Client: My target is a tyrosine-type recombinase/integrase from Corynebacterium, possibly a single domain of it: MPDALIADALQAAPNDVRLAIEIMAVCGLRRAECACVHARDVEPVGKGWMLRVKGKGGHVRTVPCPARLARRISSAGAWLFPGDDHGHISPAWLGKRVTRYLPEGWTPHKLRHRFASVAYADGGRDLRAVQAALGHASIATTQIYVSTDDDAVARSVQAAWKIAI

The starting design is a nanobody: QVQLQESGGGLVQPGGSLRLSCAASGFTISKYDMSWVRQAPGEGREWVSDIDPNDGDTYYADSVKGRFTIARDNVKNTLYLLMDSLKSDDTAVYYCAREKKEYAMSWDDMYWGQGTQVTVSS

The two are predicted to dock like this:
Amino acid sequence: MPDALIADALQAAPNDVRLAIEIMAVCGLRRAECACVHARDVEPVGKGWMLRVKGKGGHVRTVPCPARLARRISSAGAWLFPGDDHGHISPAWLGKRVTRYLPEGWTPHKLRHRFASVAYADGGRDLRAVQAALGHASIATTQIYVSTDDDAVARSVQAAWKIAI
Amino acid sequence: QVQLQESGGGLVQPGGSLRLSCAASGFTISKYDMSWVRQAPGEGREWVSDIDPNDGDTYYADSVKGRFTIARDNVKNTLYLLMDSLKSDDTAVYYCAREKKEYAMSWDDMYWGQGTQVTVSS
């Protein structure tokens, strides 16, 4: 999905939907992970912030989090997206709300795909760094790419923090 | 060129009130997410409040909710922080801030003013 189309969606969306689109496109969270973001999941680290993500099978990872997203998550005081799924929004309902503001044929999954593509291409072409940021359990799932260290994870994620217009 | 100039700090007693101002130039404040950030002596920076350009929604740190109010005057291109029920823990240098880029990574990615000192003491 071209970044200009993401920028258009961000302008049209209400602030809560905008946050969901940004988290998936910029931080690489799955729809189900985004639905479960909680204020306690953000921690300051050095001069910046990290977001703790609970993935499939209960695996936990941390990803760098832009300052404004960290502030919005922290200020929620609870679940970022409240709802009836154990207190938070259901992943399916979050997906429907997001898809309403995306161009025809675009989905939350494609936002995460945009993250992976940009993180790889502009973040030093490091497959293991992209895999770590995405929370893939198997290296076979991401065999197209090459892996390296934790600094590479940070570089790849930060490369995806730009939505070019 | 982006410039931010804070003013209105001073010495107040606990329970007192103060209004901080931040005059902005080089950009239109209503088009950006504008922030107040404070730093107590020997401590890290602590975010205080934001005002969102899209719908004017305001956001507050838990430590100041119900006591502080962020506002802006688009004619004067000026951001305000109205502080009520001040406590000794509010003693800090207060900065207004704007992100240099859409997704700031850290405090180093902000435009900052010079800050204004607020001291709350009996």

How does it sit on the target?

Consultant: All the structures and outcomes here are computed, not measured, so real binding may differ. Numbering is sequential along each chain, with no antibody scheme.

The binder's Asp33 in CDR1, Asp50 and Asp52 in CDR2, and Glu99 in CDR3 form salt bridges with a target helix carrying Arg71 and Arg72. Its Tyr59 and framework Trp47 lie against the same helix. Further along CDR3, Tyr103 reaches target Glu22 and a largely nonpolar patch, while residues 106 to 108 gather around target Lys47.

Client: What happens with Tyr103 to Met and Ser106 to Gln?

Consultant: Tyr103 hydrogen-bonds to target Glu22 and rests against Val26, Pro66, Trp161 and Ile163; Ser106 touches target Lys47. Predicted binding is greatly reduced, and the mutant has no reliable pose. Losing the ring and hydroxyl may be responsible, but the two replacements cannot be separated.

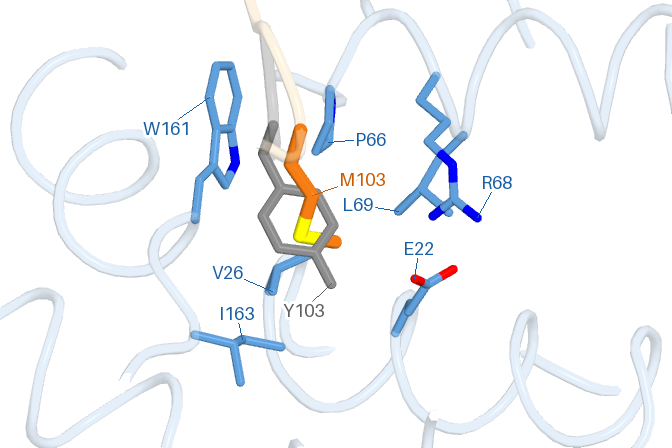
Tyr103 to Met, with the old side chain gray, the new one orange, and target residues including Glu22, Val26, Pro66 and Trp161 blue. Here and below, any dashes link polar atoms that lie close in one sampled model; the text goes by what most predictions agree on, which may be fewer bonds.

Client: And Tyr59 to Gln alone?

Consultant: This CDR2 tyrosine lies against target Arg72. The mutant underperforms badly in silico and cannot be placed with confidence. An aromatic ring offers arginine a broad, flat face, which glutamine probably cannot match.

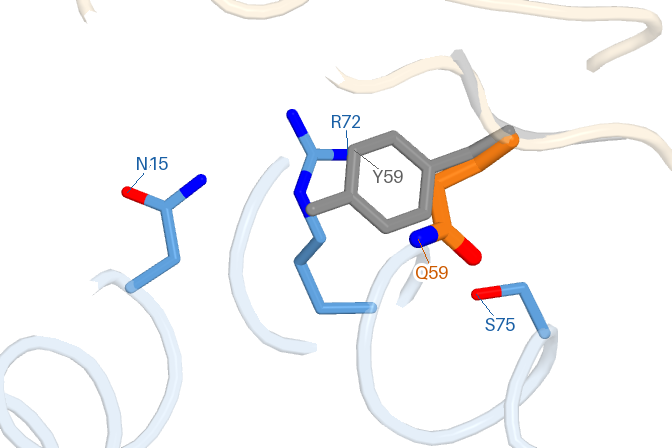
Tyr59 to Gln, overlaid on the earlier pose, with target Asn15, Arg72 and Ser75.

Client: What about Asp52 to Glu, Asn54 to Asp and Ser106 to Gly?

Consultant: In CDR2, Asp52 hydrogen-bonds to target Asn15 and pairs with Arg72, while Asn54 grazes target Asn15 and Arg18. Ser106 meets target Lys47. Together the replacements sharply reduce predicted binding, leaving no trustworthy pose. A longer acid, an added charge or a looser CDR3 could each contribute.

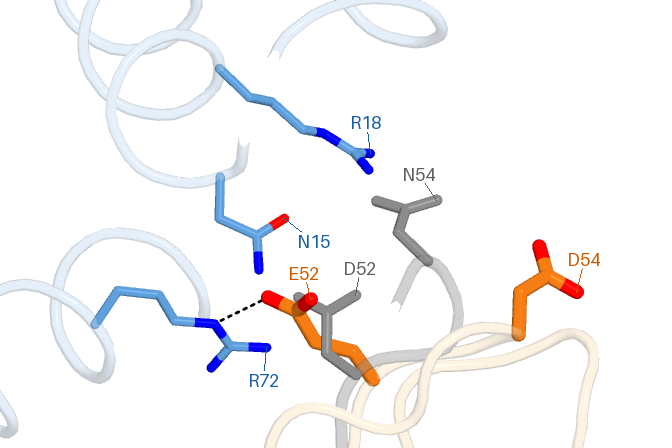
Asp52 to Glu and Asn54 to Asp near target Asn15, Arg18 and Arg72.

Client: How does Ala104 to Trp with Ser106 to Asn fare?

Consultant: Ala104 in CDR3 shares a backbone hydrogen bond with target Ala67, and Ser106 sits against target Lys47. This mutant underperforms by a wide margin in silico, with its placement uncertain. Tryptophan may not fit where the backbones approach so closely, though the asparagine could also matter.

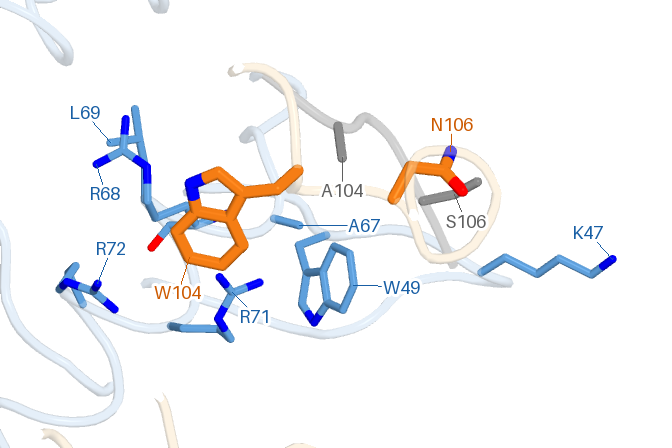
Ala104 to Trp and Ser106 to Asn, overlaid on the earlier pose, near target Lys47, Trp49 and Ala67.

Client: Suppose we combine Asp33 to Tyr, Asp57 to Lys and Met105 to His.

Consultant: Asp33 touches target Arg68 and forms salt bridges with Arg71 and Arg72. Asp57 in CDR2 brushes target Asn15, and Met105 in CDR3 rests on target Gln158 and Trp161. Predicted binding is improved, making this the best design so far.

His105 keeps those contacts, reaches target Gly48 and hydrogen-bonds to Gln158. Tyr33 retains only the Arg68 contact, and Lys57 remains peripheral. Binder Asp52 gains a salt bridge to target Arg18, while framework contacts with target Ser75 are lost. Histidine's polar ring may help, but no replacement is isolated.

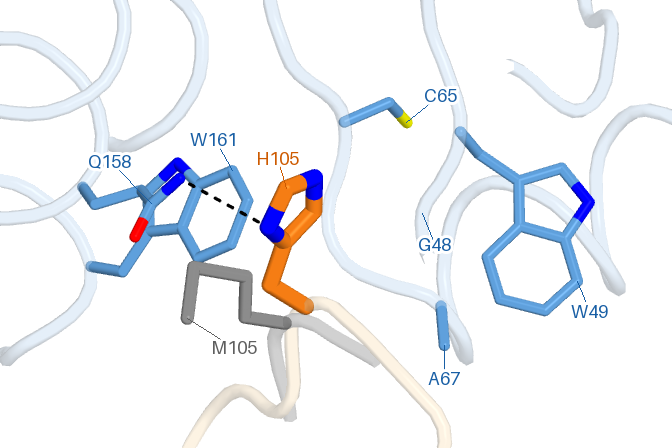
Met105 to His among target Gly48, Trp49, Gln158 and Trp161.

Client: Building on that, what does Ser106 to Tyr do?

Consultant: The serine lies against target Lys47, and replacing it reduces predicted binding. Tyrosine still touches the lysine, but binder Asp108 loses its salt bridge there. The larger ring probably disturbs how this stretch of CDR3 settles.

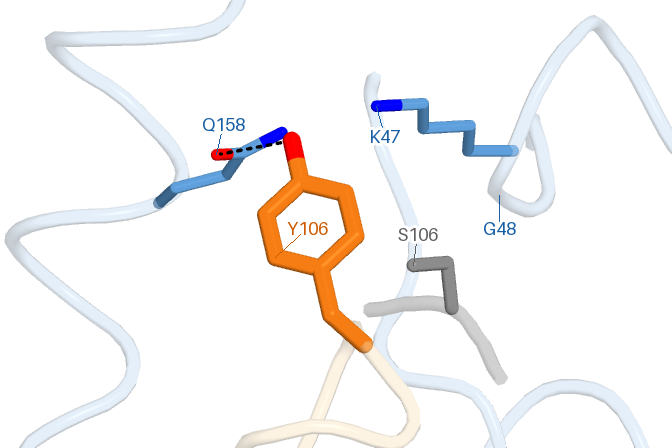
Ser106 to Tyr beside target Lys47, Gly48 and Gln158.

Client: And changing Tyr33 to Asp, the starting residue?

Consultant: Tyr33 leans on target Arg68. The mutant outperforms the best design so far in silico and takes its place, keeping Lys57 and His105. Asp33 holds the Arg68 contact and regains salt bridges to target Arg71 and Arg72, while binder Trp47 and Tyr59 settle against target Ser75. Charge pairing and the altered packing plausibly help in this setting.

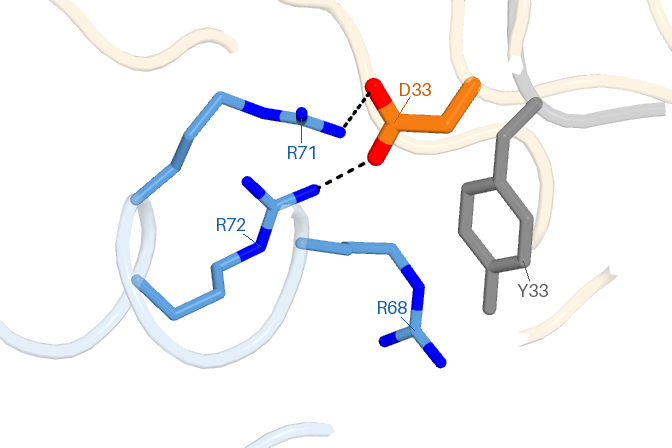
Tyr33 to Asp facing target Arg68, Arg71 and Arg72.

Client: What about Met110 to Phe?

Consultant: This CDR3 methionine only skims target Ala67 and Arg71. Predicted binding improves, so Phe110 is carried forward. The ring rests against Ala67, although binder Asp52 loses its hydrogen bond to target Asn15. A rigid, nonpolar side chain seems to fill space that methionine leaves loosely occupied.

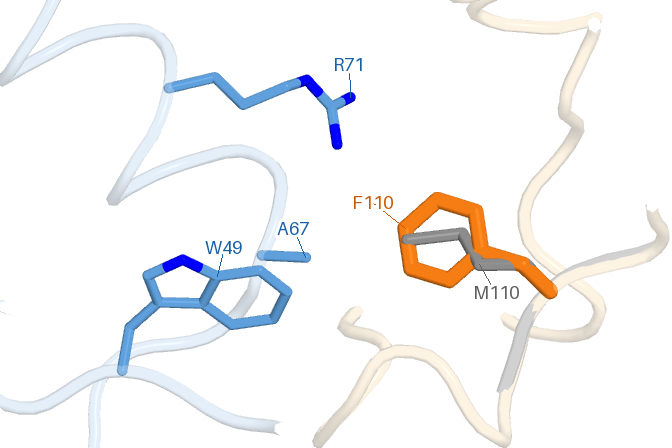
Met110 to Phe near target Trp49, Ala67 and Arg71.

Client: With Phe110 present, how does Asp33 to Tyr compare?

Consultant: Asp33 again touches target Arg68 and pairs with Arg71 and Arg72. Predicted binding is essentially unchanged, and Asp33 stays. Tyrosine keeps only the Arg68 contact, while binder Asp52 switches its salt bridge from target Arg72 to Arg18. Aspartate's advantage apparently depends on context; the contacts do not explain why.

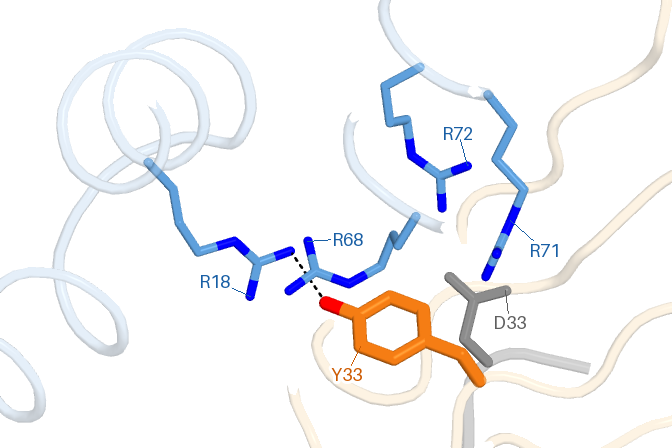
Asp33 to Tyr with target Arg18, Arg68, Arg71 and Arg72.

Client: What comes of Glu99 to Tyr plus Tyr103 to Gln?

Consultant: Glu99 forms a salt bridge with target Arg71. Tyr103 hydrogen-bonds to target Glu22 and contacts Val26 and Pro66. In silico the mutant underperforms severely, and no dependable pose emerges. It removes a charge pair and the ring at 103 together, so either loss could be responsible.

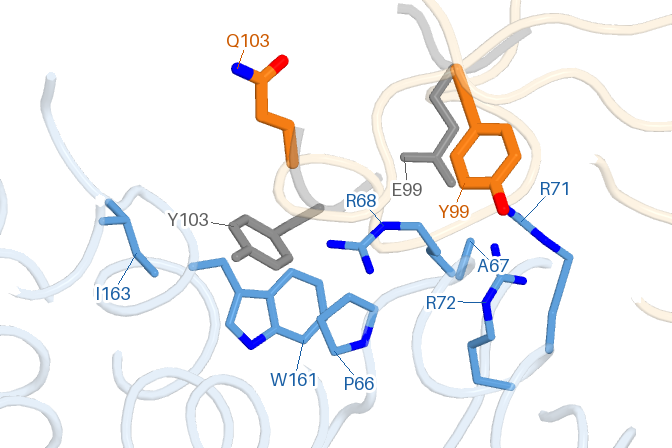
Glu99 to Tyr and Tyr103 to Gln, overlaid on the earlier pose, near target Pro66, Arg71 and Trp161.

Client: And Asp33 to Gly with Glu99 to Gln?

Consultant: Both acids pair with target Arg71, and Asp33 also meets Arg68 and Arg72. Predicted binding is much reduced, with no convincing placement. Since tyrosine is tolerated at 33, losing that charge alone seems an insufficient explanation. Neutralizing Glu99, removing both charges or introducing flexible glycine may matter more.

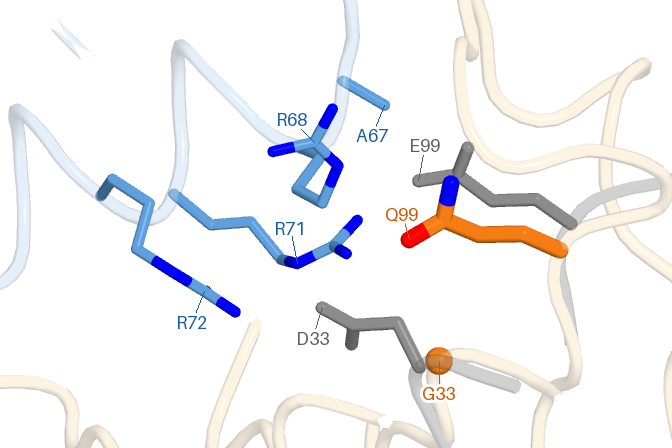
Asp33 to Gly and Glu99 to Gln, overlaid on the earlier pose, with target Arg68, Arg71 and Arg72.

Client: How about Asp33 to Tyr, Ala104 to Ser and His105 to Trp?

Consultant: Asp33 faces the target's arginines, and Ala104 bonds to the backbone of target Ala67. In the best design so far, His105 only brushes target Lys47, Gly48 and Trp49. The combination underperforms in silico.

Ser104 preserves the backbone bond. Trp105 spreads across target Gly48, Trp49, Pro64, Ala154, Gln158 and Trp161, and hydrogen-bonds to the Trp49 backbone. However, the salt bridges from 33 and packing against target Ser75 disappear. The cause is unclear, but broader contact at one position does not guarantee a better design.

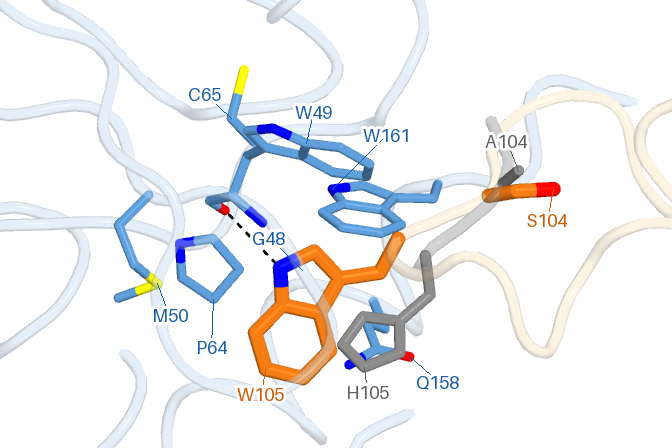
Ala104 to Ser and His105 to Trp near target Trp49, Pro64, Gln158 and Trp161.

Client: What if Tyr103 to Met accompanies Ala104 to Ile?

Consultant: Tyr103 engages target Glu22, Val26 and Pro66, next to Ala104's backbone bond with target Ala67. The reduction in predicted binding is large, and the pose is unresolved. Methionine lacks tyrosine's ring and hydroxyl, while branched isoleucine may crowd the backbone pairing. Both could contribute.

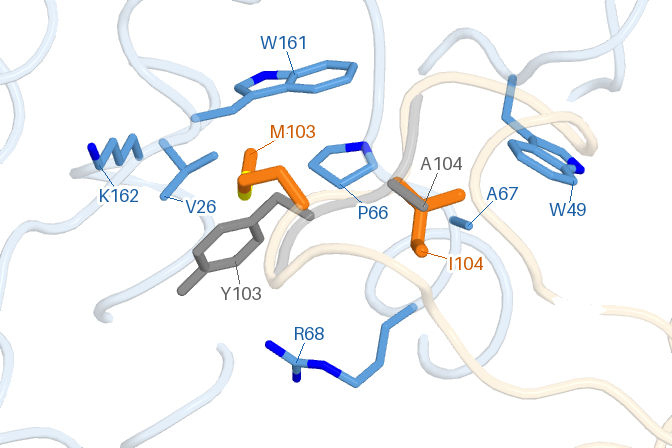
Tyr103 to Met and Ala104 to Ile, overlaid on the earlier pose, near target Val26, Pro66 and Ala67.

Client: And Tyr103 to Gly by itself?

Consultant: That removes the side chain meeting target Glu22, Val26 and Pro66. The mutant underperforms heavily in silico. Gly103 scarcely reaches target Trp161, and new salt bridges from binder Asp33 and Asp52 to target Arg68 do not compensate. This isolates position 103 and suggests that its packing and hydrogen bond matter, though glycine may also loosen the loop.

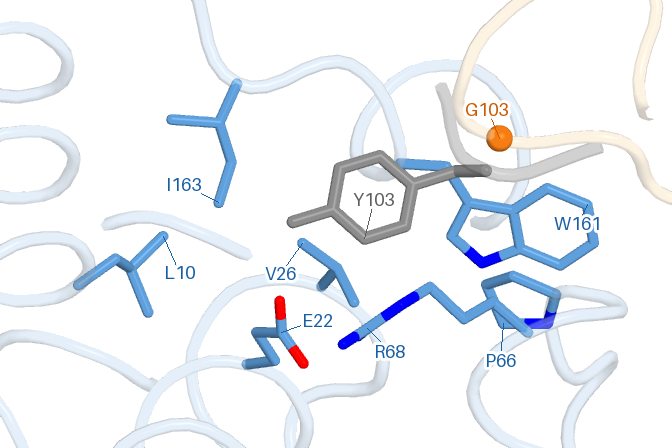
Tyr103 to Gly among target Glu22, Val26, Pro66 and Trp161.

Client: What does Ser106 to Tyr do now that Asp33 and Phe110 are present?

Consultant: Ser106 still rests on target Lys47. Here predicted binding is strongly reduced. Tyrosine touches target Lys47 and Gly48, but binder Trp107 loses its backbone hydrogen bond to Lys47, and Glu99 its salt bridge to target Arg71. In both backgrounds, bulk at 106 appears to cost neighboring interactions.

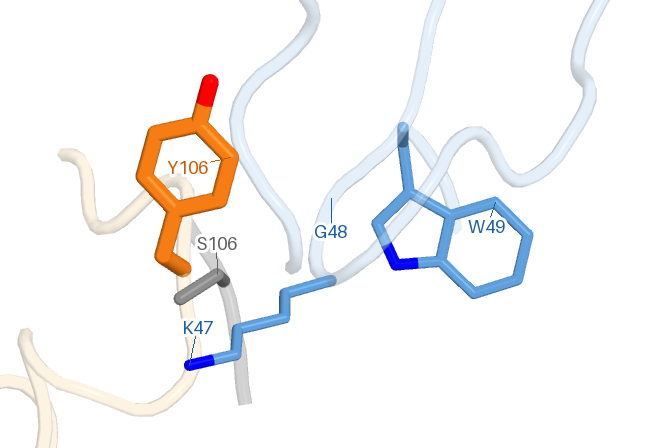
Ser106 to Tyr beside target Lys47, Gly48 and Trp49.

Client: How does Tyr59 to Asp fare?

Consultant: Tyr59 now hydrogen-bonds to target Asn15 and lies along Arg72 and Ser75. The mutant greatly underperforms in silico, without a credible pose. Although aspartate could pair with arginine, this result and the glutamine one suggest that the position needs tyrosine's reach and flat surface.

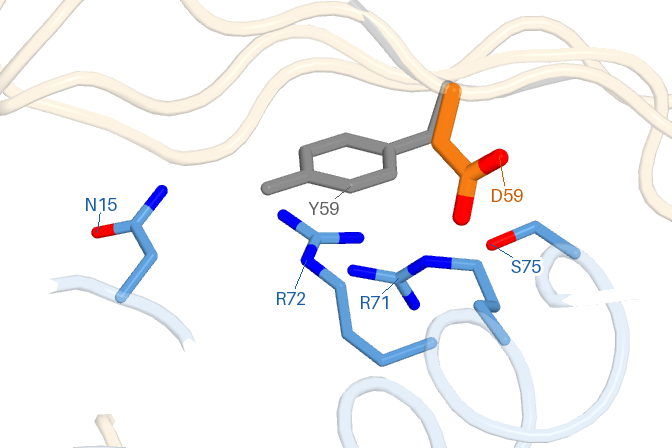
Tyr59 to Asp, overlaid on the earlier pose, with target Asn15, Arg72 and Ser75.

Client: What about Asp52 to Thr with Lys57 to Asp?

Consultant: Asp52 pairs with target Arg72, while Lys57 hardly contacts target Asn15. Predicted binding is improved, and both replacements are kept. Thr52 only grazes Arg72, but Asp57 hydrogen-bonds to Asn15 in place of binder Asp55. Binder Asp50 gains packing against Arg72, Tyr60 makes a backbone hydrogen bond to target Ser75, and Asp33 trades its salt bridge with target Arg71 for one with Arg68. Relocating an acid and removing a positive charge may suit this arginine-rich surface, though neither replacement can be credited alone.

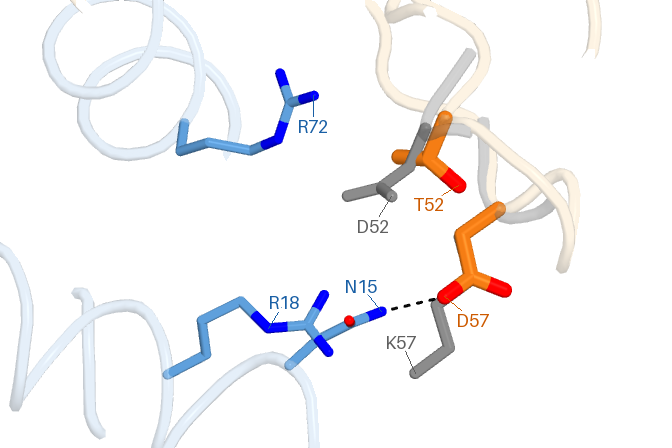
Asp52 to Thr and Lys57 to Asp near target Asn15, Arg18 and Arg72.

Client: Which design ranks highest overall?

Consultant: That mutant does, with this sequence: QVQLQESGGGLVQPGGSLRLSCAASGFTISKYDMSWVRQAPGEGREWVSDITPNDGDTYYADSVKGRFTIARDNVKNTLYLLMDSLKSDDTAVYYCAREKKEYAHSWDDFYWGQGTQVTVSS

It differs from the start by Asp52 to Thr, Met105 to His and Met110 to Phe. It far outperforms the starting design in silico, and its interface is predicted with confidence.

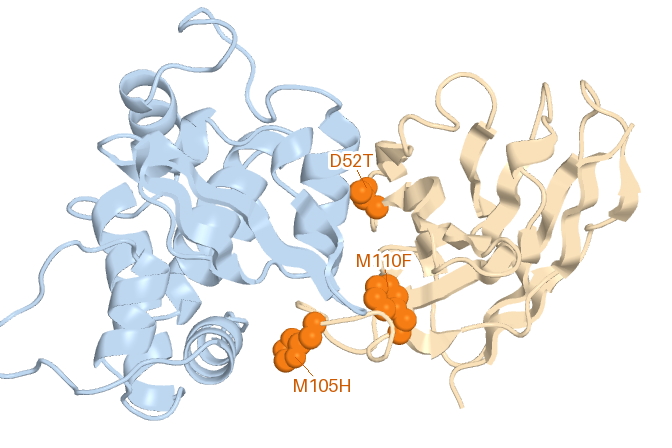
The whole final complex, with the target pale blue, the binder pale orange and side chains that differ from the start as orange spheres.

Client: So what does this target want from a binder?

Consultant: The predictions favor tyrosine at binder position 103, bonding to target Glu22 beside a nonpolar patch, and at 59, against target Arg72 and Ser75. They favor acids facing the arginine-bearing helix: Asp50, Glu99 and Asp33, although 50 is never varied, 99 never alone, and 33 can accept tyrosine. Phe110 supplies nonpolar packing against target Ala67. His105 near target Gln158 and Trp161, and Thr52 with Asp57 near target Arg72 and Asn15, are supported only in combinations.

They also favor keeping small Ala104 and Ser106, where CDR3 makes backbone bonds to target Ala67 and Lys47. The changes they disfavor are removing either key tyrosine, placing a bulky ring at 106 and stripping the acids from 33 and 99 together, along with, less certainly, enlarging 104.